The surface in question is a patchwork of helices, strands and loops, bearing both nonpolar and charged side chains, on a winged-helix domain-containing protein from Paenibacillus. The binder is an 81-residue miniprotein.

Target sequence: MQRENELSTPVNDTGSLLFQPIADGVAAGDYCSTTHRIVVISPLPYSLHLLVRELTAKCYDVLVFRHLDDEALGALPIDLMIIDLTQETELETAAKALSRFQGVPALRLVRPEKLAGLAGDEQGSFAAATLMNWKTSTLEQVLERVHKLLQQGTRQNGQRNEQWQLKDLMVDGNRIAVYRGTDRIEVTKTEFDLLKSLLDAGGAALSRQQLMDRVWGEHYFGGSNTVDVHVKSLRQKLGDDPKKPKYIATIRGVGYRIAD

Starting binder: MPRIRKVKSSIFSPFSGRYIDLEFEIPEDTVKTIDFEDEDGPYRVKVKIIRDKKGKPFLLFRLFDLDDKLVTTSLSPAVER

Backbone model:
């Protein structure tokens, strides 16, 4: 049975047979902040449900699609693609479809017989980063490969020069890092994406909804105060004063922008 | 007033391994919560409309279990039919 709840109020309805109240504002981020967005593509997603569950439990933002040509795939930035080729007889076909996602690491899950068609030492070399036998690999091995690919993808996504100078700060999109002189200021990926969104706006104010869409849009459903919490954290790490801002200005009734 | 979209969508549950069919109306600029149940138990889905760089709307779903742990995220076009 499906029931729809109004925004903002706790559900008190007759259709919630096993509903257990949770703290208001318990968005997906309250269990853990998602670190990376992973897309799982499978014509038969049921066969991968345990993998999806384990990836989500490790705080990845996991989206499941059936096909590589799904129009929604272009809607959000992707850090890693996991592609189920266990039903596919032609690995080259999948490689051509993947060419549209330049710079996004891809892990290909294949049947044992597809790997057996490669020389044994070629299998080891060829599959080191991008190809795994789904039937013979343990879930732990897949998760470790995912982690490795995400580290490599993060370092290699810097084909576009994404660097900004914000007064005395150097903001490095390639390293997801903020520096003041030689000192690195430690920020989370969420805080970095917030700052990046404001910098990309070129001084224009962004509403809380616009910031949620740019930073959390695909993985966060909490109330708008989540933006405020992360802006506060970012300000503290930058040494910013909200009453006399150097980096981030609050525009009352509108949202946030880079300070003058 | 935000435009209300009438949508039908399916989301994948990694606990059941099945797709869950949902039908609902959602105003733009809101987060809608849908509680439902099947043979594997009650679930909570949160849905919102997001837009890509070209302004095209998509539905972003997040499915939660009884312990409010995220189960899956789904994304589909928000085009009314």
């Amino acid at each position: 049975m499906q029931r729809e709840n109004e925004l903002s109020t706790p559900v008190n309805d007759t259709g919630s047979l096993l509903f257990q109240p949770i703290a208001d504002g318990v968005a997906a981020g309250d269990y853990c902040s998602t670190t990376h967005r992973i897309v799982v593509i499978s014509p038969l997603p049921y066969s991968l449900h345990l993998l999806v569950r384990e990836l989500t439990a490790k705080c990845y933002d996991v989206l499941v699609f059936r096909h590589l040509d799904d129009e929604a795939l272009g809607a959000l930035p992707i850090d890693l693609m996991i592609i189920d080729l266990t039903q596919e007889t032609e690995l080259e076909t999948a490689a051509k479809a993947l060419s549209r996602f330049q710079g996004v690491p891809a892990l290909r899950l294949v049947r044992p017989e597809k790997l057996a068609g490669l020389a044994g030492d070629e299998q080891g070399s060829f599959a080191a980063a991008t190809l795994m036998n789904w039937k013979t690999s343990t879930l732990e091995q897949v998760l470790e490969r995912v982690h490795k690919l995400l580290q490599q993808g993060t370092r290699q996504n810097g084909q576009r020069n994404e660097q900004w100078q914000l007064k005395d700060l150097m903001v490095d999109g390639n390293r997801i890092a903020v520096y003041r002189g030689t000192d690195r200021i430690e920020v989370t990926k969420t805080e970095f994406d917030l700052l990046k969104s404001l910098l990309d706006a070129g001084g224009a104010a962004l509403s809380r909804q616009q910031l949620m869409d740019r930073v959390w849009g695909e993985h966060y459903f909490g109330g708008s105060n989540t933006v405020d919490v992360h802006v506060k954290s970012l300000r503290q790490k930058l040494g910013d004063d909200p009453k006399k801002p150097k980096y981030i200005a609050t525009i009352r009734g509108v949202g946030y922008r880079i300070a003058d | 007033m935000p435009r209300i979209r009438k949508v039908k969508s399916s989301i994948f549950s990694p606990f059941s391994g099945r797709y869950i069919d949902l039908e609902f109306e959602i105003p733009e600029d809101t987060v809608k919560t849908i509680d439902f149940e099947d043979e594997d138990g009650p679930y909570r889905v949160k849905v919102k409309i997001i837009r890509d760089k070209k302004g095209k709307p998509f539905l972003l779903f997040r499915l939660f279990d009884l312990d409010d742990k995220l189960v899956t995220t789904s994304l589909s076009p928000a085009v009314e039919r």

Every structure and outcome here comes from computer prediction, not from measurement. Replacements are always in the binder, and the starting design is the first running best.

What happens with F15Q/G17V/R62N? The binder's Phe15 is in a loop and Gly17 and Arg62 are on strands, but the starting design has no reliable placement on the target, so their partners are unknown.

Prediction: The mutant underperforms in silico and is dropped. Its placement is also uncertain, leaving no contacts to explain why.

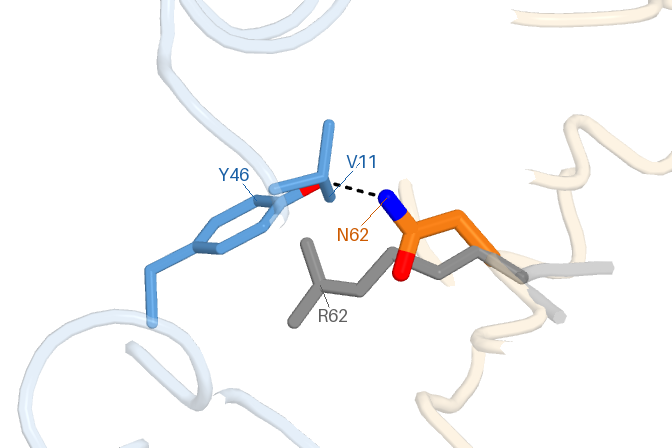
R62N near target Val11 and Tyr46, with the old side chain gray, the new one orange and target residues blue. Dashes in these pictures mark polar contacts in a single prediction; a bond that most other predictions lack is treated as absent in the text.

How about D21Q/R62L, which removes charges from two binder strands? Neither old residue has a known partner.

Prediction: This pair underperforms too, again without a dependable pose. Both mutants give up the binder's Arg62, but never alone, so it cannot take the blame.

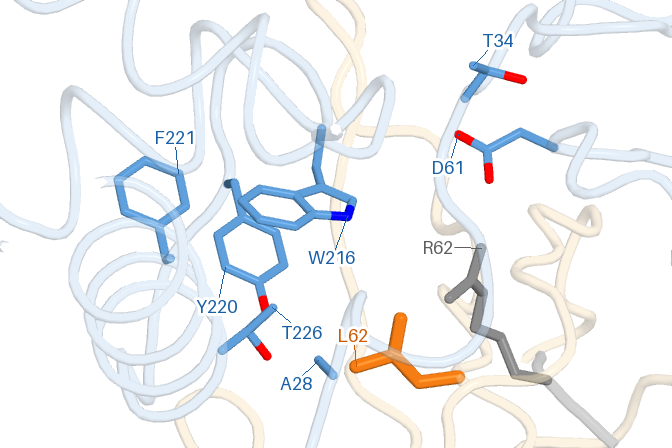
R62L with target residues including Thr34, Asp61 and Phe221.

What if F15Y/D35L adds a hydroxyl to a loop ring and makes a strand residue nonpolar? Again, the old residues have no established contacts.

Prediction: The mutant outperforms the start in silico and becomes the running best. A credible pose appears, with the binder's Tyr15 against target Arg53 and its Leu35 grazing target Asn5. An aromatic ring suits arginine's flat guanidinium group, though either replacement could be responsible.

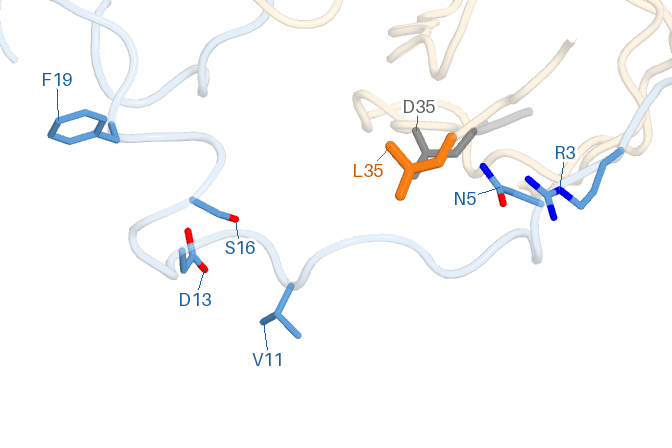
D35L with target residues including Arg3 and Asn5.

Where does P27V/L35D/L75A lead? All are strand positions. The binder's Pro27 has no lasting partner, its Leu35 skims target Asn5, and its Leu75 nestles against target Leu63, Ala72 and Leu76.

Prediction: It underperforms, and the running best stands. The pose becomes unreliable. Alanine may be too short to cover that nonpolar patch, but the other replacements cloud the inference.

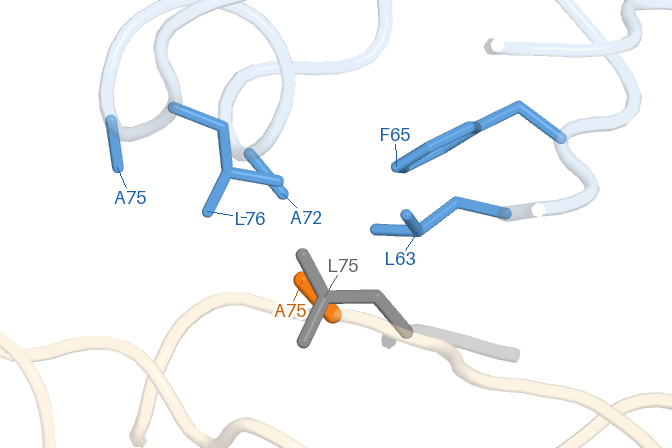
L75A with target Leu63, Phe65, Ala72, Ala75 and Leu76.

What does I50T do by itself? The binder's Ile50 extends from a strand to target Leu76 and Glu218.

Prediction: In silico, it underperforms by a wide margin and is discarded. No trustworthy pose survives. Threonine keeps the branched shape but is smaller and polar, so the position probably needs hydrocarbon bulk against target Leu76.

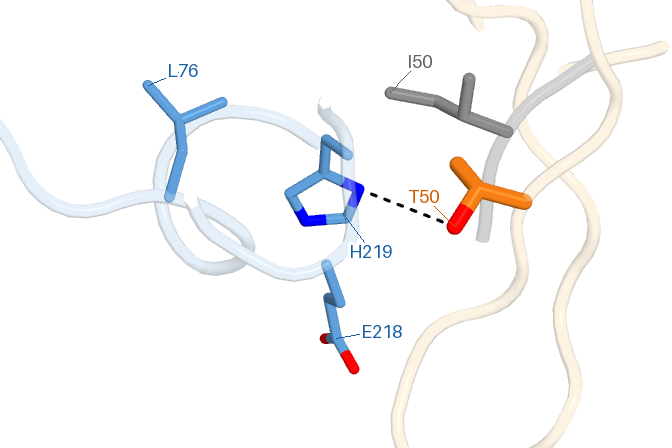
I50T with target Leu76, Glu218 and His219.

And L70Y alone? The binder's Leu70, in a loop, rests on target Thr56.

Prediction: Tyrosine outperforms leucine in silico and is carried forward. The pose shifts, and the new residue still touches target Thr56 while hydrogen bonding to target Asp61 and the backbone of target Val62. A ring with a polar tip seems well matched to this spot where helix and strand lie together.

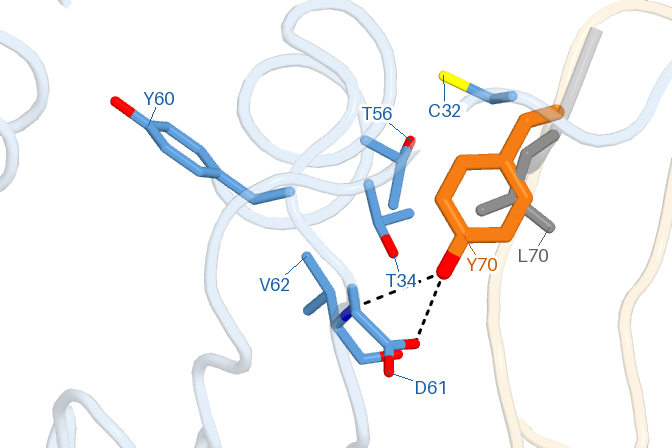
L70Y with target residues including Thr56, Asp61 and Val62.

How does T33V/F58Y/R62K, all on strands, compare? The binder's Thr33 brushes target Ile22, its Phe58 lies over target Ala72 and Ala75, and its Arg62 forms a salt bridge with target Asp61.

Prediction: The trio outperforms the running best and replaces it. The binder's Val33 has no persistent partner, its Tyr58 covers the same alanines, and its Lys62 only skims target Thr34. As the pose shifts, the binder's Leu22, Glu23 and Phe36 engage target Gln2, while its Leu75 leaves target Leu63. The new hold on the target's N-terminus may outweigh the lost salt bridge, but no single replacement can be credited.

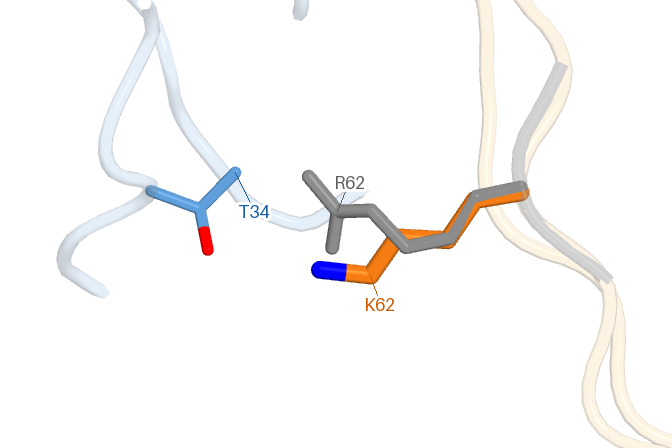
R62K with target Thr34.

What follows from L35D/D68N/T72V? The binder's Leu35 pairs backbone to backbone with target Arg3, its loop residue Asp68 grazes target Gly29, and its strand residue Thr72 hydrogen bonds to the backbone of target Val62.

Prediction: The mutant roughly ties in silico and is not kept. The binder's Asp35 retains the pairing and hydrogen bonds to target Asn5, its Asn68 brushes target Tyr31, and its Val72 meets target Val52. Its Leu75 regains target Leu63, but its Phe12, Pro14 and Tyr19 lose packing against target His49, Arg53 and Pro45, respectively. Gains and losses may cancel.

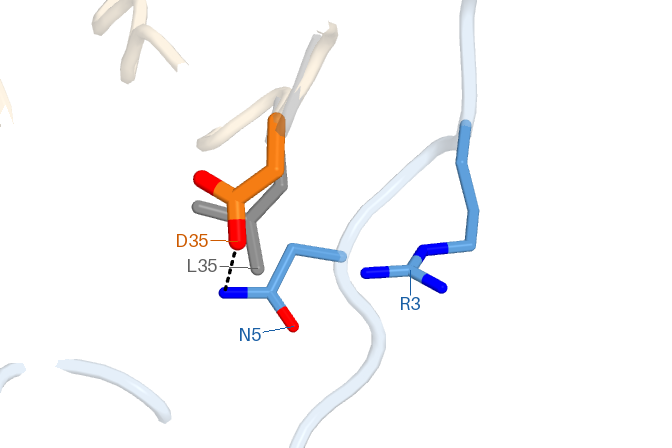
L35D with target Arg3 and Asn5.

Suppose the combination is L35D/D68N/Y70F instead? The first two start from the contacts just described, and the binder's Tyr70 touches target Thr56 and hydrogen bonds to target Asp61 and Val62.

Prediction: This version underperforms and is set aside. The binder's Asp35 keeps its backbone pairing, and its Asn68 skims target Ala28 through Tyr31. Its Phe70 still rests on target Thr56 but makes no hydrogen bonds. Since the shared replacements appeared in a tie, the missing hydroxyl is the likeliest cause.

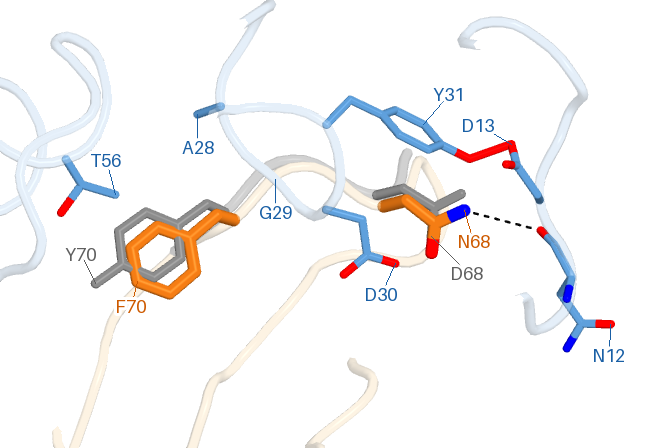
Y70F and D68N with target residues including Gly29, Tyr31 and Thr56.

What is the effect of L75Q? The binder's Leu75 currently sits against target Ala72 and Leu76.

Prediction: The mutant underperforms badly in silico, so leucine stays. The binder can no longer be placed with confidence. Glutamine presumably brings an amide onto a surface with little to hydrogen bond to. Together with the earlier alanine mutant, this suggests a need for both size and nonpolar character.

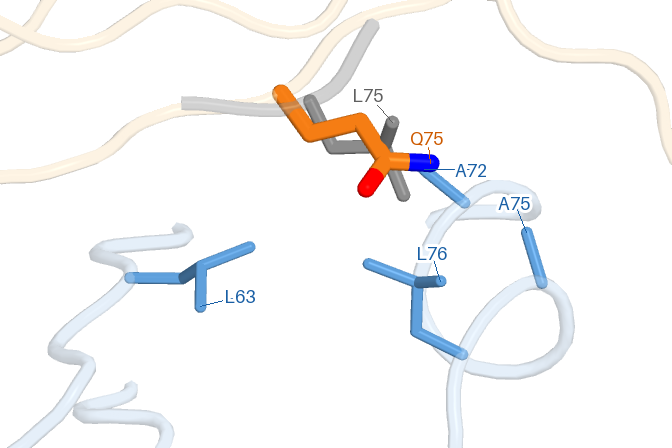
L75Q with target Leu63, Ala72, Ala75 and Leu76.

What about E37W/Y58I, on neighboring parts of the binder's strands? Its Glu37 makes a backbone hydrogen bond with target Met1, and its Tyr58 covers target Ala72 and Ala75.

Prediction: The pair underperforms severely and is rejected. The binder's Ile58 still reaches both alanines, but its Trp37 finds no stable partner. In the shifted pose, its Leu22, Glu23 and Phe36 all release target Gln2. New contacts from its Lys62 to target Glu218 and its Leu75 to target Leu63 and Phe65 apparently cannot make up for the lost N-terminus, whichever replacement is responsible.

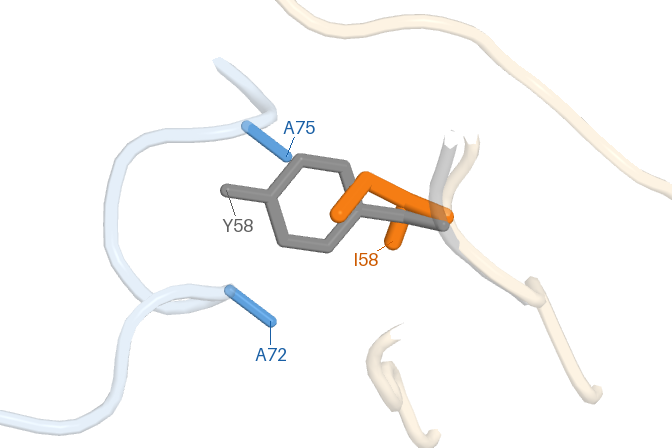
Y58I with target Ala72 and Ala75.

How does Y19F/F36A/D68G fare? On the binder's strands, Tyr19 leans on target Pro45 and Arg66, and Phe36 on target Met1 and Gln2. Its Asp68 grazes target Gly29.

Prediction: It outperforms the running best in silico and takes its place. The binder's Phe19 keeps both partners, so that hydroxyl looks dispensable. Its Ala36 only brushes target Met1 through Arg3, its Gly68 skims target Asp30 and Tyr31, and its Phe12 loses target Tyr46. Removing a negative charge near target Asp30 might help, but the contacts offer no clear explanation.

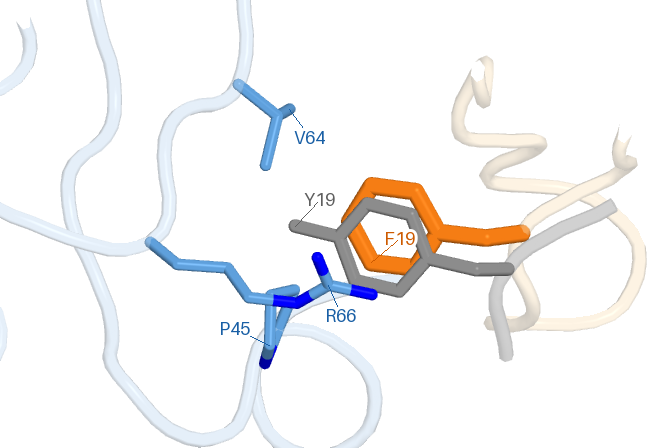
Y19F with target Pro45, Val64 and Arg66.

What comes of R5Y/V71L/V79K? The binder's Arg5, on a strand, and Val79, in a loop, have no regular partners, while its strand residue Val71 hydrogen bonds through its backbone to target Thr56.

Prediction: This mutant outperforms in silico, and all three replacements carry forward. The binder's Leu71 preserves the bond, and its Tyr5 and Lys79 stay unengaged. The pose shifts, and its Thr72 loses the hydrogen bond to target Val62. These contacts do not account for the gain.

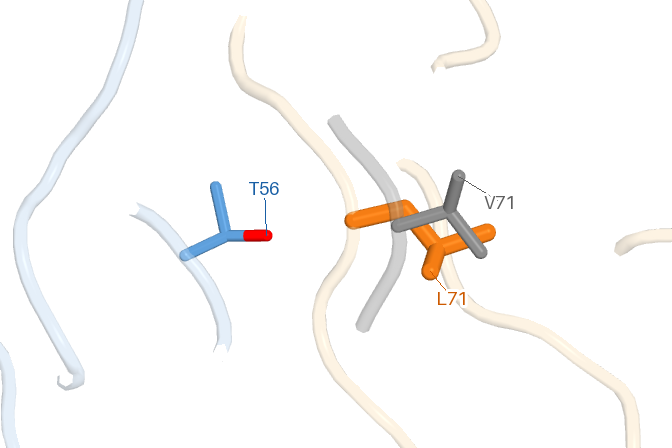
V71L with target Thr56.

What would S10E/S13N/S76Q do to three strand serines? The binder's Ser10 and Ser13 have no consistent contacts, and its Ser76 lightly meets target Ala72.

Prediction: The mutant underperforms, leaving the running best in place. Yet the binder's Glu10 forms a salt bridge with target Arg66, and its Leu75 picks up target Leu63 as the pose moves. Its Asn13 remains unengaged and its Gln76 still grazes target Ala72, so the contacts leave the decline unexplained.

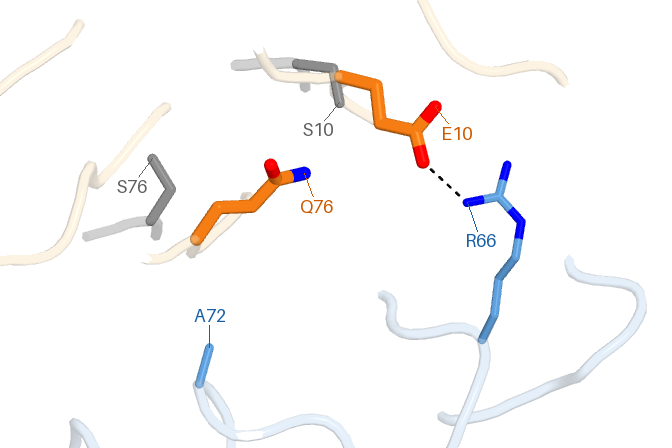
S10E and S76Q with target Arg66 and Ala72.

And S10E/F64Y? Neither the binder's Ser10 nor its strand residue Phe64 holds a steady contact with the target.

Prediction: The mutant is about level in silico and is not adopted. The salt bridge from the binder's Glu10 to target Arg66 returns, and in a shifted pose the binder's Tyr64 and Arg44 lie against target Phe19. Neither mutant with this bridge comes out ahead, perhaps because a charge pair must pay for shedding water.

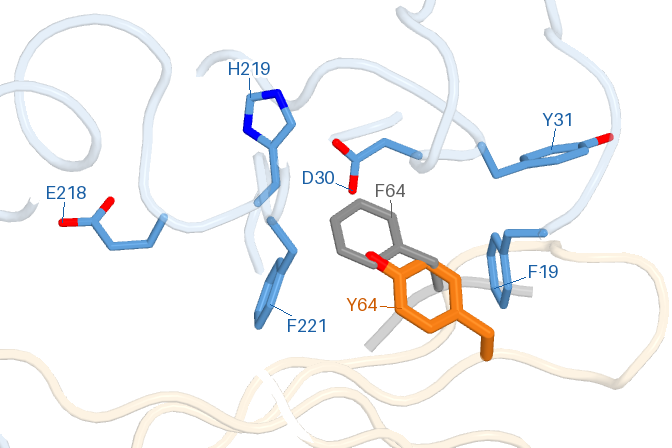
F64Y with target residues including Phe19, Tyr31 and Phe221.

The overall best is therefore the design that emerges from R5Y/V71L/V79K. It far outperforms the start in silico, and its interface is predicted with confidence.

Final binder: MPRIYKVKSSIFSPYSGRFIDLEFEIPEDTVKVILAEDEDGPYRVKVKIIRDKKGKPYLLFKLFDLDGKYLTTSLSPAKER

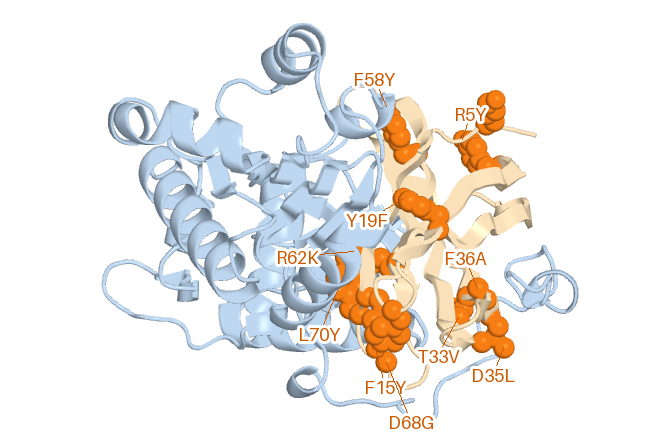
The final complex, with the target pale blue, the binder pale orange and side chains that differ from the start as orange spheres.

What does this target want from a binder? The predictions most clearly favor sizeable nonpolar side chains at binder positions 50 and 75, isoleucine and leucine here, against target Leu76 and Ala72. They also favor tyrosine at binder position 70, resting on target Thr56 and hydrogen bonding to target Asp61 and Val62.

Other features of the final model are not tested in isolation. The binder's Phe12, Pro14, Tyr15 and Phe19 lay their rings over the target surface around Pro45, His49, Val52 and Arg53. Its Tyr58 covers target Ala72 and Ala75, its Phe24 and Ile34 meet target Glu6, and its Thr73 pairs with the backbone of target Val62. Its Lys48, Lys56 and Lys62 form salt bridges with target Asp213, Glu71 and Asp61, respectively.

The predictions argue against polar replacements at binder positions 50 and 75 and, less firmly, against removing the hydroxyl at 70 or loosening the hold on the target's N-terminus. They give no reason to expect tighter binding merely from an added salt bridge to target Arg66.